# Fitting a minibinder to an Exiguobacterium acetyltransferase

The surface this binder covers is a mostly helical face of a GCN5-related N-acetyltransferase from Exiguobacterium, where leucines lie among charged and polar side chains. All structures and binding outcomes here are computed predictions, and none was measured.

Target sequence: MKEKYYFDVFPELTSERLLLREIRLSEANHMIEITVYDGHQAQNSRDVIRILSQIALDYLNGDGITWGLYLKSTGEFIGNCCFCRGYQNNIAEIGYVLKPDFRGYGYMTEAVKTVTRFGLQDMKVSQVCAYTELENHASQSVLLKAGFTTGICDQDSHQFIFR

Starting binder, 73 residues: MILLVFLKSRSSNPAIIEILFEEDVEPEDLEMRRRKADGRKYIRVTLDEEDARRLARRMREVGGEEVELRDDN

The predicted pose of the binder on its target:
């Protein structure tokens, strides 16, 4: 069973230090260094726009949602956090990335907690999951600090779960 | 002027985006929207009248897309 979640207005979220809001296509220039399209590093803003347009379509189809992460203090875009692969069996898969200069300050843990709470409490998804590469200890630390527990570990990835 | 390009399927989006790039449409002039009345998804493009009419013909002829032109007065 694959649920769909529609929003009349993009659900903006806030945390202690962050505003989480919709990313505009005009902001693509700020995202090149953190964007991968179809397995390839984005080369320019047009590569990012191709991805953002697909993200927007998935959002309109009820199949996902991506928040841009913005510092309240400066307004600066620092990364994104999403429910990115549909909602099979009412499970939301969370994904996230920060620009390198903003890593190590707890921002991603803060964002992941905020988005996970929204999924469970407001959208009523049954659980939130994440998958990390085996070697991605920074991402695993974010998930553990956010309260996720370990799930299945296979040859390619670690699963993390929050219910 | 406002051009609406209605998506026939999810798979038509990449081709429409490439046409918009070939026409040098700026990202500030593009929005992805869903029409509430019928749930149809479309790309909303803001252009001057000459470019909008040319792009509308191209979308119909090359891609077979349904389009609407609207005055943005």
């Amino acid at each position: 069973m694959k649920e769909k979640y529609y929003f009349d207005v993009f659900p903006e979220l806030t945390s202690e230090r962050l505003l989480l809001r919709e990313i505009r296509l005009s902001e693509a220039n700020h995202m090149i260094e953190i964007t991968v399209y179809d397995g390839h590093q984005a080369q320019n803003s047009r590569d990012v726009i191709r991805i953002l347009s697909q993200i927007a379509l998935d959002y309109l189809n009820g199949d996902g949602i991506t928040w841009g992460l913005y510092l309240k203090s400066t307004g600066e875009f620092i990364g994104n956090c999403c429910f990115c692969r549909g909602y099979q069996n009412n499970i939301a898969e969370i994904g996230y990335v920060l620009k390198p200069d903003f890593r190590g300050y707890g921002y991603m843990t803060e964002a992941v907690k905020t988005v996970t709470r929204f999924g469970l409490q407001d959208m009523k998804v049954s659980q939130v999951c994440a998958y990390t590469e085996l070697e991605n200890h920074a991402s695993q630390s974010v998930l553990l600090k956010a309260g996720f527990t370990t799930g299945i570990c296979d040859q390619d990835s670690h699963q993390f779960i929050f219910r | 002027m406002i051009l609406l390009v209605f998506l026939k399927s999810r798979s038509s989006n990449p081709a429409i985006i490439e046409i918009l790039f070939e026409e040098d449409v700026e990202p500030e002039d593009l929005e992805m929207r869903r029409r509430k009345a019928d749930g149809r998804k479309y790309i909303r493009v803001t252009l001057d009248e000459e470019d909008a009419r040319r792009l509308a013909r191209r979308m119909r002829e090359v891609g077979g897309e349904e389009v609407e032109l609207r005055d943005d007065n």

Each mutant is compared with the working design, the best so far. Mutations are always in the binder, and the target's residues are labelled "target".

## Mutant 1

Q: We change R to A at position 10, I to D at 17, E to K at 28 and L to F at 30. Helix residue R10 pairs with target D58 and touches Q54 and L57 there; I17, E28 and L30 meet target S53, S26 and, faintly, L25. Does the predicted grip weaken or strengthen?

A: It weakens greatly, leaving no reliable pose. Losing a salt bridge and putting charge against the target are plausible causes.

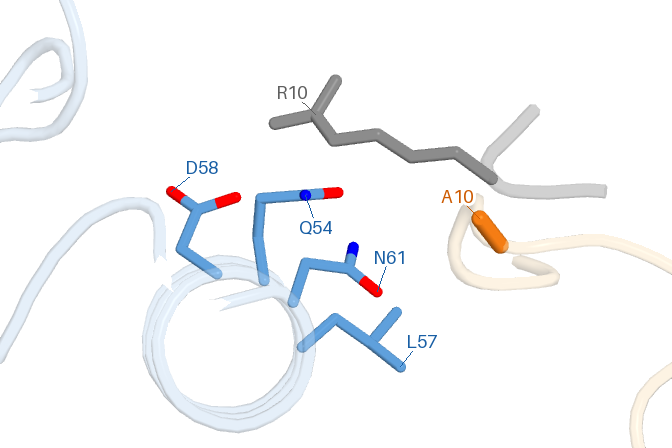
R to A at position 10 near target Q54, L57 and D58, with the old side chain gray, the new one orange and target residues blue. Throughout, dashed lines are the polar contacts of just the one model drawn; a bond that most other predictions lack is treated as absent in the text.

## Mutant 2

Q: We change A to E at loop position 37 and R to E at strand position 70. Neither steadily touches the target. Is this harmful or helpful to the predicted complex?

A: Helpful, and this becomes the working design. Neither glutamate makes steady contact. Binder L30 settles against target L25 while binder E28 loosens from target S26, but the contacts leave the gain unexplained.

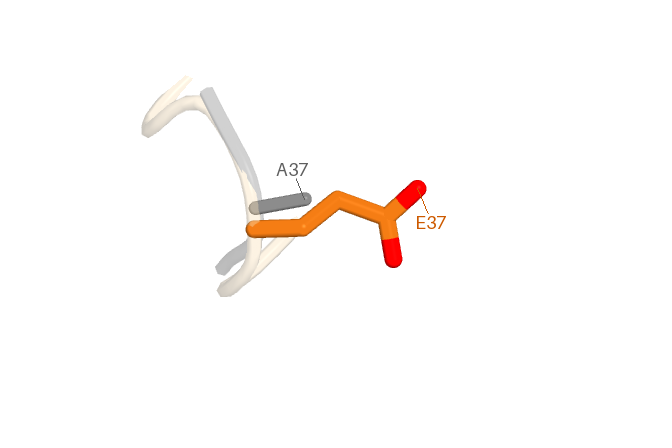
A to E at position 37, with no target residue close enough to draw.

## Mutant 3

Q: We change E back to A at position 37, still without steady target contact. Is this predicted to be the better binder?

A: No, far worse, with no dependable pose. E37 therefore matters, at least alongside E70, perhaps through overall charge or loop shape.

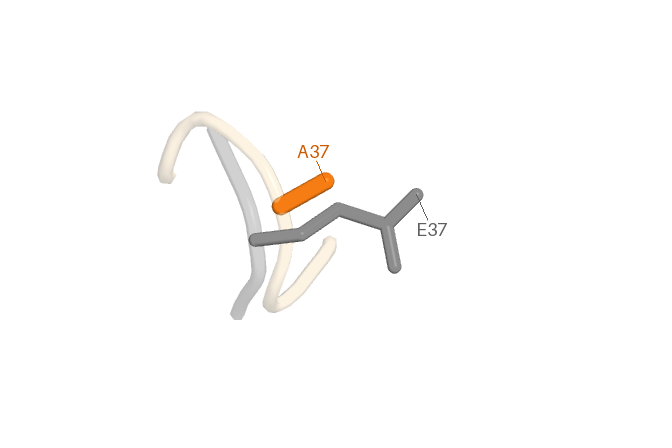
E to A at position 37, overlaid on the earlier pose, with no target residue close enough to draw.

## Mutant 4

Q: We change N to Y at position 13, I to A at 17, D to Q at 24 and R to N at 34. N13 hydrogen-bonds to target S53 and Q54, I17 touches target S53, and D24 and R34 pair with target R46 and D8. Up, down or flat for predicted binding?

A: Sharply down, and the binder's placement is uncertain. Neutral amides cannot form those salt bridges, though no single mutation can be blamed.

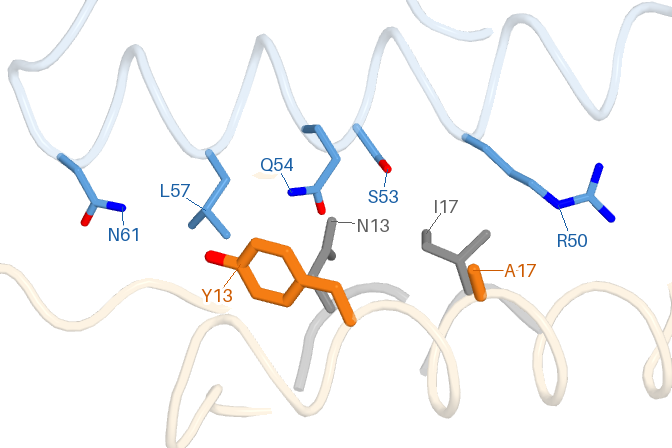
N to Y at position 13 and I to A at 17, overlaid on the earlier pose near target S53, Q54 and L57.

## Mutant 5

Q: We change E to D at position 28 and M to A at 32. Loop residue E28 grazes target S26; strand residue M32 rests on target A56 and L57. Does the modelled grip weaken or strengthen?

A: It weakens greatly, and no convincing pose emerges. Alanine may leave that nonpolar patch uncovered, although D28 could contribute.

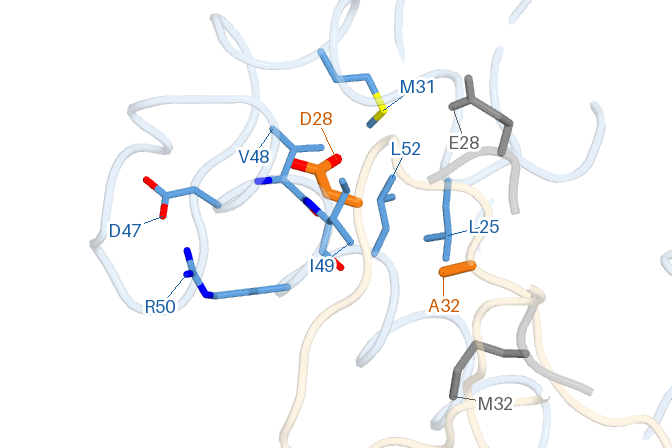
M to A at position 32 and E to D at 28, overlaid on the earlier pose near target L25, I49 and R50.

## Mutant 6

Q: We change L to Y at position 7, I to T at 17, F to Y at 21 and L to I at 30. These touch, respectively, target L57, S53, the R46/I49/R50 patch and L25. Harmful or helpful to the predicted complex?

A: Very harmful, with no trustworthy pose. Hydroxyl groups may suit these packing sites poorly, but the effects cannot be separated.

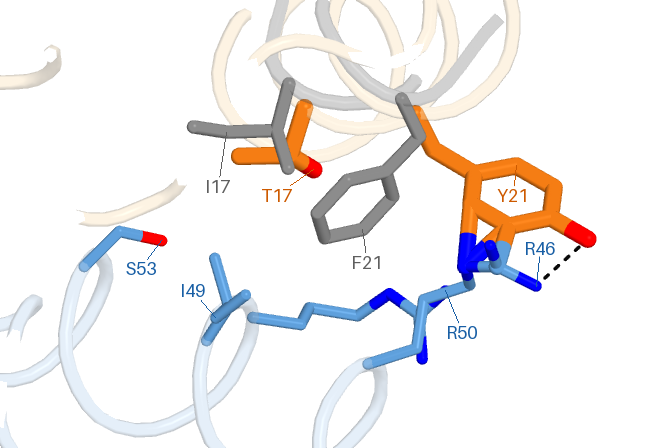
F to Y at position 21 and I to T at 17 near target R46, I49, R50 and S53.

## Mutant 7

Q: We change P to R at position 27, a loop residue nestled against target L25, S26 and I49. Is this predicted to bind better?

A: No, far worse, and the pose becomes unreliable. Compact, rigid proline probably holds the loop and fits this largely nonpolar spot better than a long, charged chain.

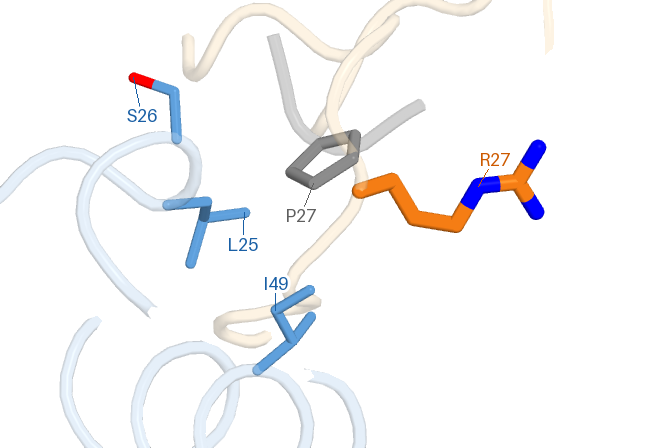
P to R at position 27, overlaid on the earlier pose near target L25, S26 and I49.

## Mutant 8

Q: We change K to I at strand position 41. The lysine lies against target L57, L60 and N61, hydrogen-bonding to the last. Is computed binding up, down or flat?

A: Up, and we carry this forward. I41 keeps both leucines and gives up target N61. Binder R10 now reaches target N61 and D63, and binder R34 meets target L60. A nonpolar side chain likely suits the leucines better.

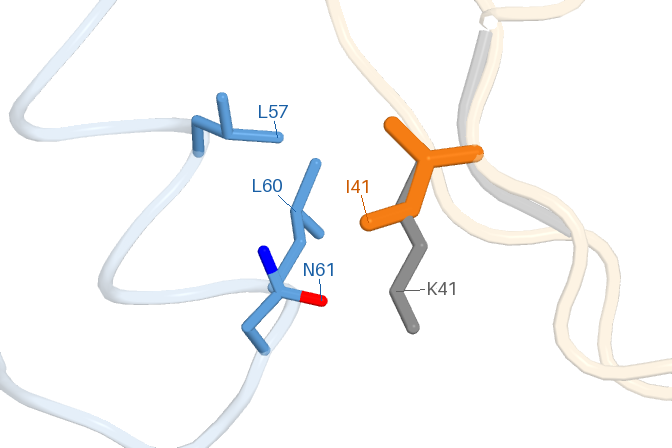
K to I at position 41 beside target L57, L60 and N61.

## Mutant 9

Q: We change N to S at helix position 13, which hydrogen-bonds to target S53 and touches target L57. Does the expected grip weaken or strengthen?

A: It weakens. S13 only brushes those residues, apparently too short to keep the hydrogen bond.

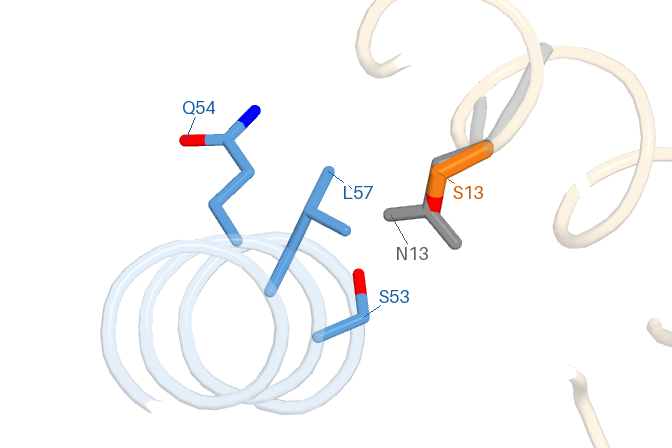
N to S at position 13 near target S53, Q54 and L57.

## Mutant 10

Q: We change L to M at strand position 30, against target L25. Harmful or helpful to the modelled complex?

A: Roughly neutral, so the working design stands. M30 covers the same leucine, as expected of a similar nonpolar residue, while binder P27 slips off target S26.

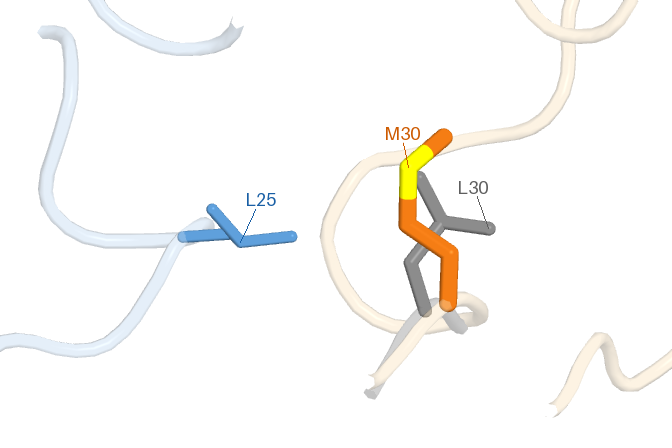
L to M at position 30 beside target L25.

## Mutant 11

Q: We change R to E at position 10, D to E at 24, M to I at 32 and K to N at 36. R10 pairs with target D58 and D63 but sits near target K4. D24 pairs with target R46, M32 covers target S53, A56 and L57, and K36 skims target D8. Is this predicted to bind better?

A: No, far worse, without a credible pose. Repulsion between E10 and the target aspartates is one suspect among these changes.

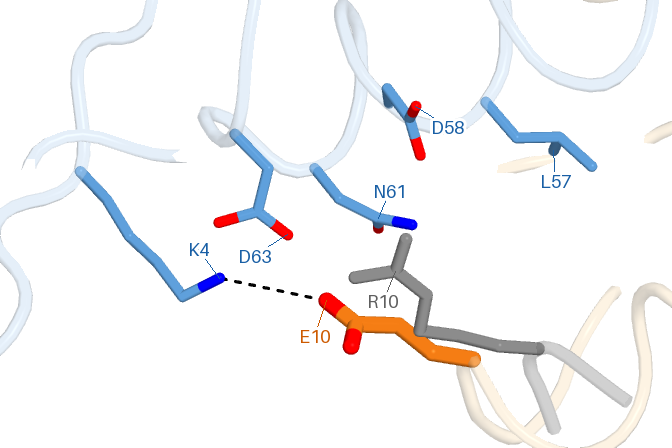
R to E at position 10 near target K4, D58 and D63.

## Mutant 12

Q: We change L to M at position 7, R to T at 10, R to K at 33 and I to V at 41. L7 touches target L57, R10 pairs with target D58 and D63, R33 grazes target L60, and I41 covers both leucines. Up, down or flat for predicted binding?

A: Far down. The leucine contacts persist, but T10 forms no salt bridge. That loss is the likeliest cause, though it is not isolated.

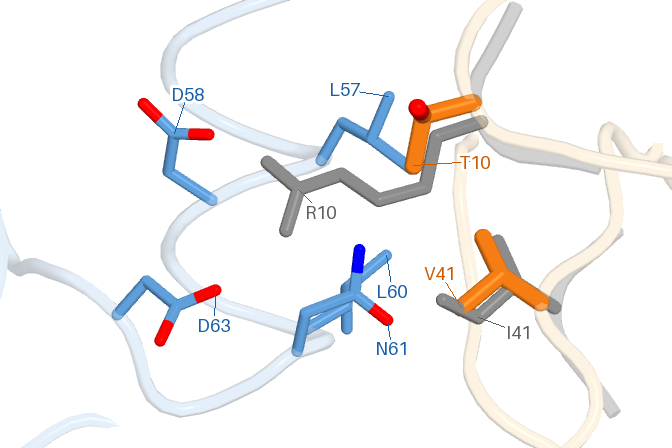
R to T at position 10 and I to V at 41 near target L57, D58, L60 and D63.

## Mutant 13

Q: We change N to S at position 13, L to M at 30, M to Y at 32 and E to Y at 65. N13 hydrogen-bonds to target S53, L30 touches target L25, M32 covers target S53, A56 and L57, and E65 has no steady partner. Does the predicted grip weaken or strengthen?

A: It strengthens, and all four mutations enter the working design. Y32 keeps methionine's packing and hydrogen-bonds to target S53, perhaps replacing the bond from N13. S13 touches target L57, M30 stays on target L25, and Y65 makes no steady contact. Binder R10 releases target N61 and D63, and binder I17 loosens from target S53. Since S13 alone hurt and M30 alone was neutral, Y32 is a plausible but unproven source of the gain.

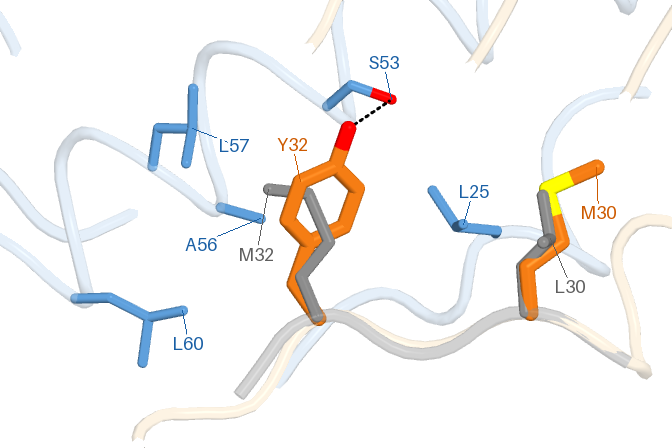
M to Y at position 32 and L to M at 30 near target L25, S53, A56 and L57.

## Mutant 14

Q: We change P to H at position 27, which now rests on target L25 and I49. Harmful or helpful to the computed complex?

A: Harmful. H27 keeps both and adds target S26. Other contacts appear nearby, but binder M30 loses target L25. As with arginine, a larger polar residue may disturb the loop.

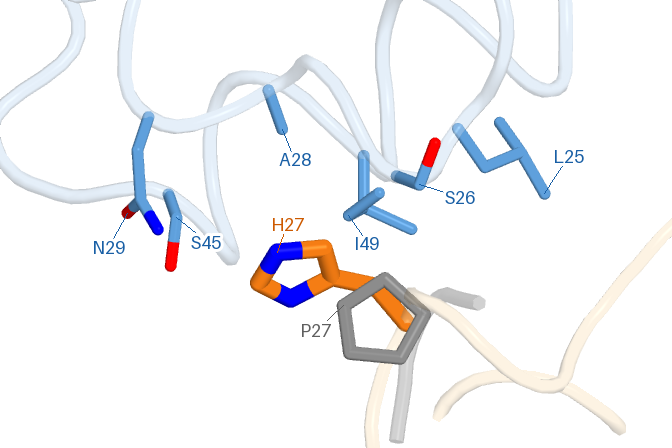
P to H at position 27 near target L25, S26 and I49.

## Mutant 15

Q: We change K to A at position 8 and R to G at 33. Loop residue K8 has no steady partner, and strand residue R33 only skims target L60. Is this predicted to bind better?

A: No, comparably, and it is set aside. Binder S13 and I41 loosen from target L57, but the removed side chains seem to contribute little.

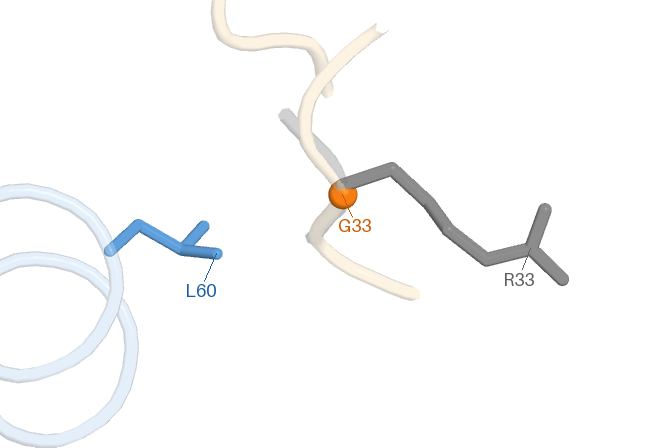
R to G at position 33 near target L60.

## Mutant 16

Q: We change L to M at position 7, R to Y at 10, I to L at 17 and F to L at 21. L7 touches target L57, R10 pairs with target D58, I17 grazes target S53, and F21 covers target R46, I49 and R50. Is modelled binding up, down or flat?

A: Down. M7 keeps target L57, Y10 shifts to target N61, and L17 meets target R50. L21 retains the backbone hydrogen bond to target R46 but packs only against target R50. The missing salt bridge and aromatic ring may both matter.

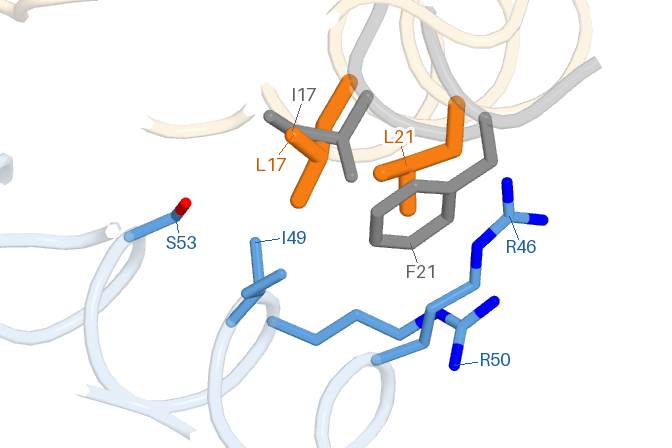
F to L at position 21 and I to L at 17 near target R46, I49, R50 and S53.

## Mutant 17

Q: We change I to T at position 2, a strand residue without steady target contact. Does the expected grip weaken or strengthen?

A: Neither, so the working design stays. T2 also has no partner, and binder R34 loses its hydrogen bond to the backbone of target L60 at little apparent cost.

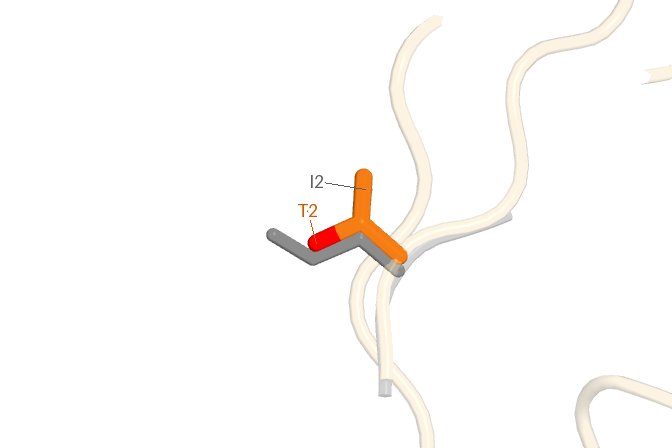
I to T at position 2, with no target residue close enough to draw.

## Mutant 18

Q: We change R to Q at position 33, in faint contact with target L60. Harmful or helpful to the predicted complex?

A: Roughly neutral, and it is not kept. Q33 is equally peripheral, suggesting, as glycine did, that charge is dispensable here.

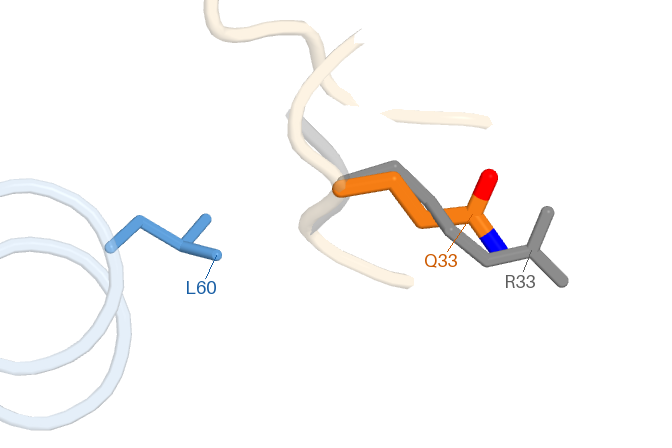
R to Q at position 33 near target L60.

## Mutant 19

Q: We change R to K at position 10 and E to K at 18. These helix residues pair with target D58 and R50, and R10 also touches target L57. Is this predicted to bind better?

A: No, worse. K10 keeps its salt bridge but leaves target L57, while K18 has no steady partner. Binder F21 loses its backbone hydrogen bond and its hold on target R50. Repulsion between K18 and that arginine is a likely contributor.

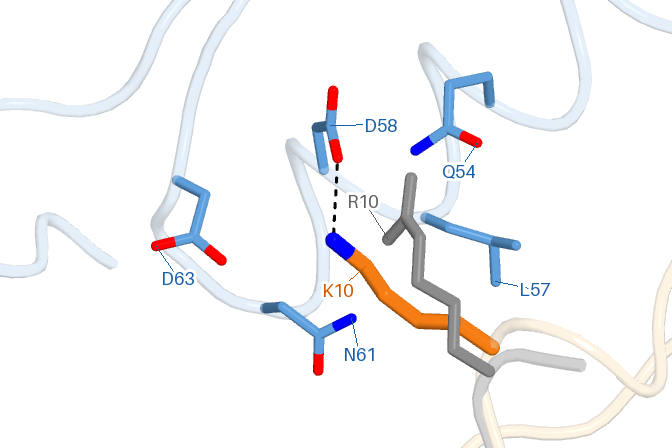
R to K at position 10 near target L57, D58 and D63.

## What this target wants

Mutant 13 is the overall best, predicted to bind far better than the start, with a confident interface. It carries S13, M30, Y32, E37, I41, Y65 and E70.

Final binder: MILLVFLKSRSSSPAIIEILFEEDVEPEDMEYRRRKEDGRIYIRVTLDEEDARRLARRMREVGGYEVELEDDN

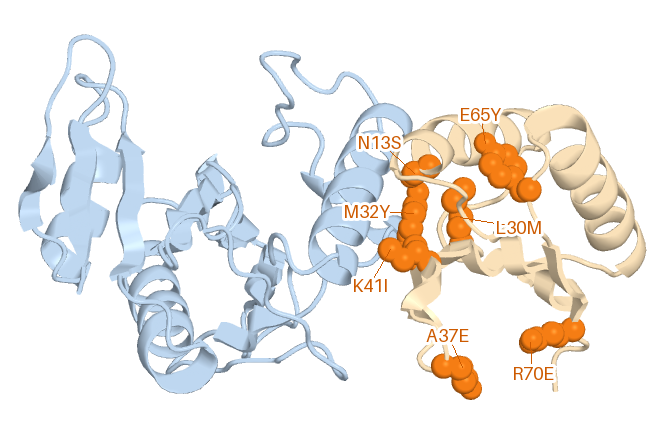
The final complex, target pale blue and binder pale orange, with side chains changed from the start as orange spheres.

The predictions favor nonpolar cover for target L57 and L60, from binder L7 and I41, and for target L25 and I49, from proline at 27 with leucine or methionine at 30. Binder F21 spreads its ring over target R46, I49 and R50. Y32 combines packing on target A56 and L57 with a hydrogen bond to target S53, while R34 touches target Y6 and L60.

They also favor complementary charges: binder R10 opposite target D58, E18 opposite target R50, and D24 opposite target R46. Much of that evidence comes from combined mutations. Binder E37 is worth keeping despite lacking steady contact, whereas positions 2, 8 and 33 appear tolerant.

The predictions argue against removing or reversing those charges, putting large polar residues at 27, shrinking 21 or 32, and shortening N13 without another partner for target S53.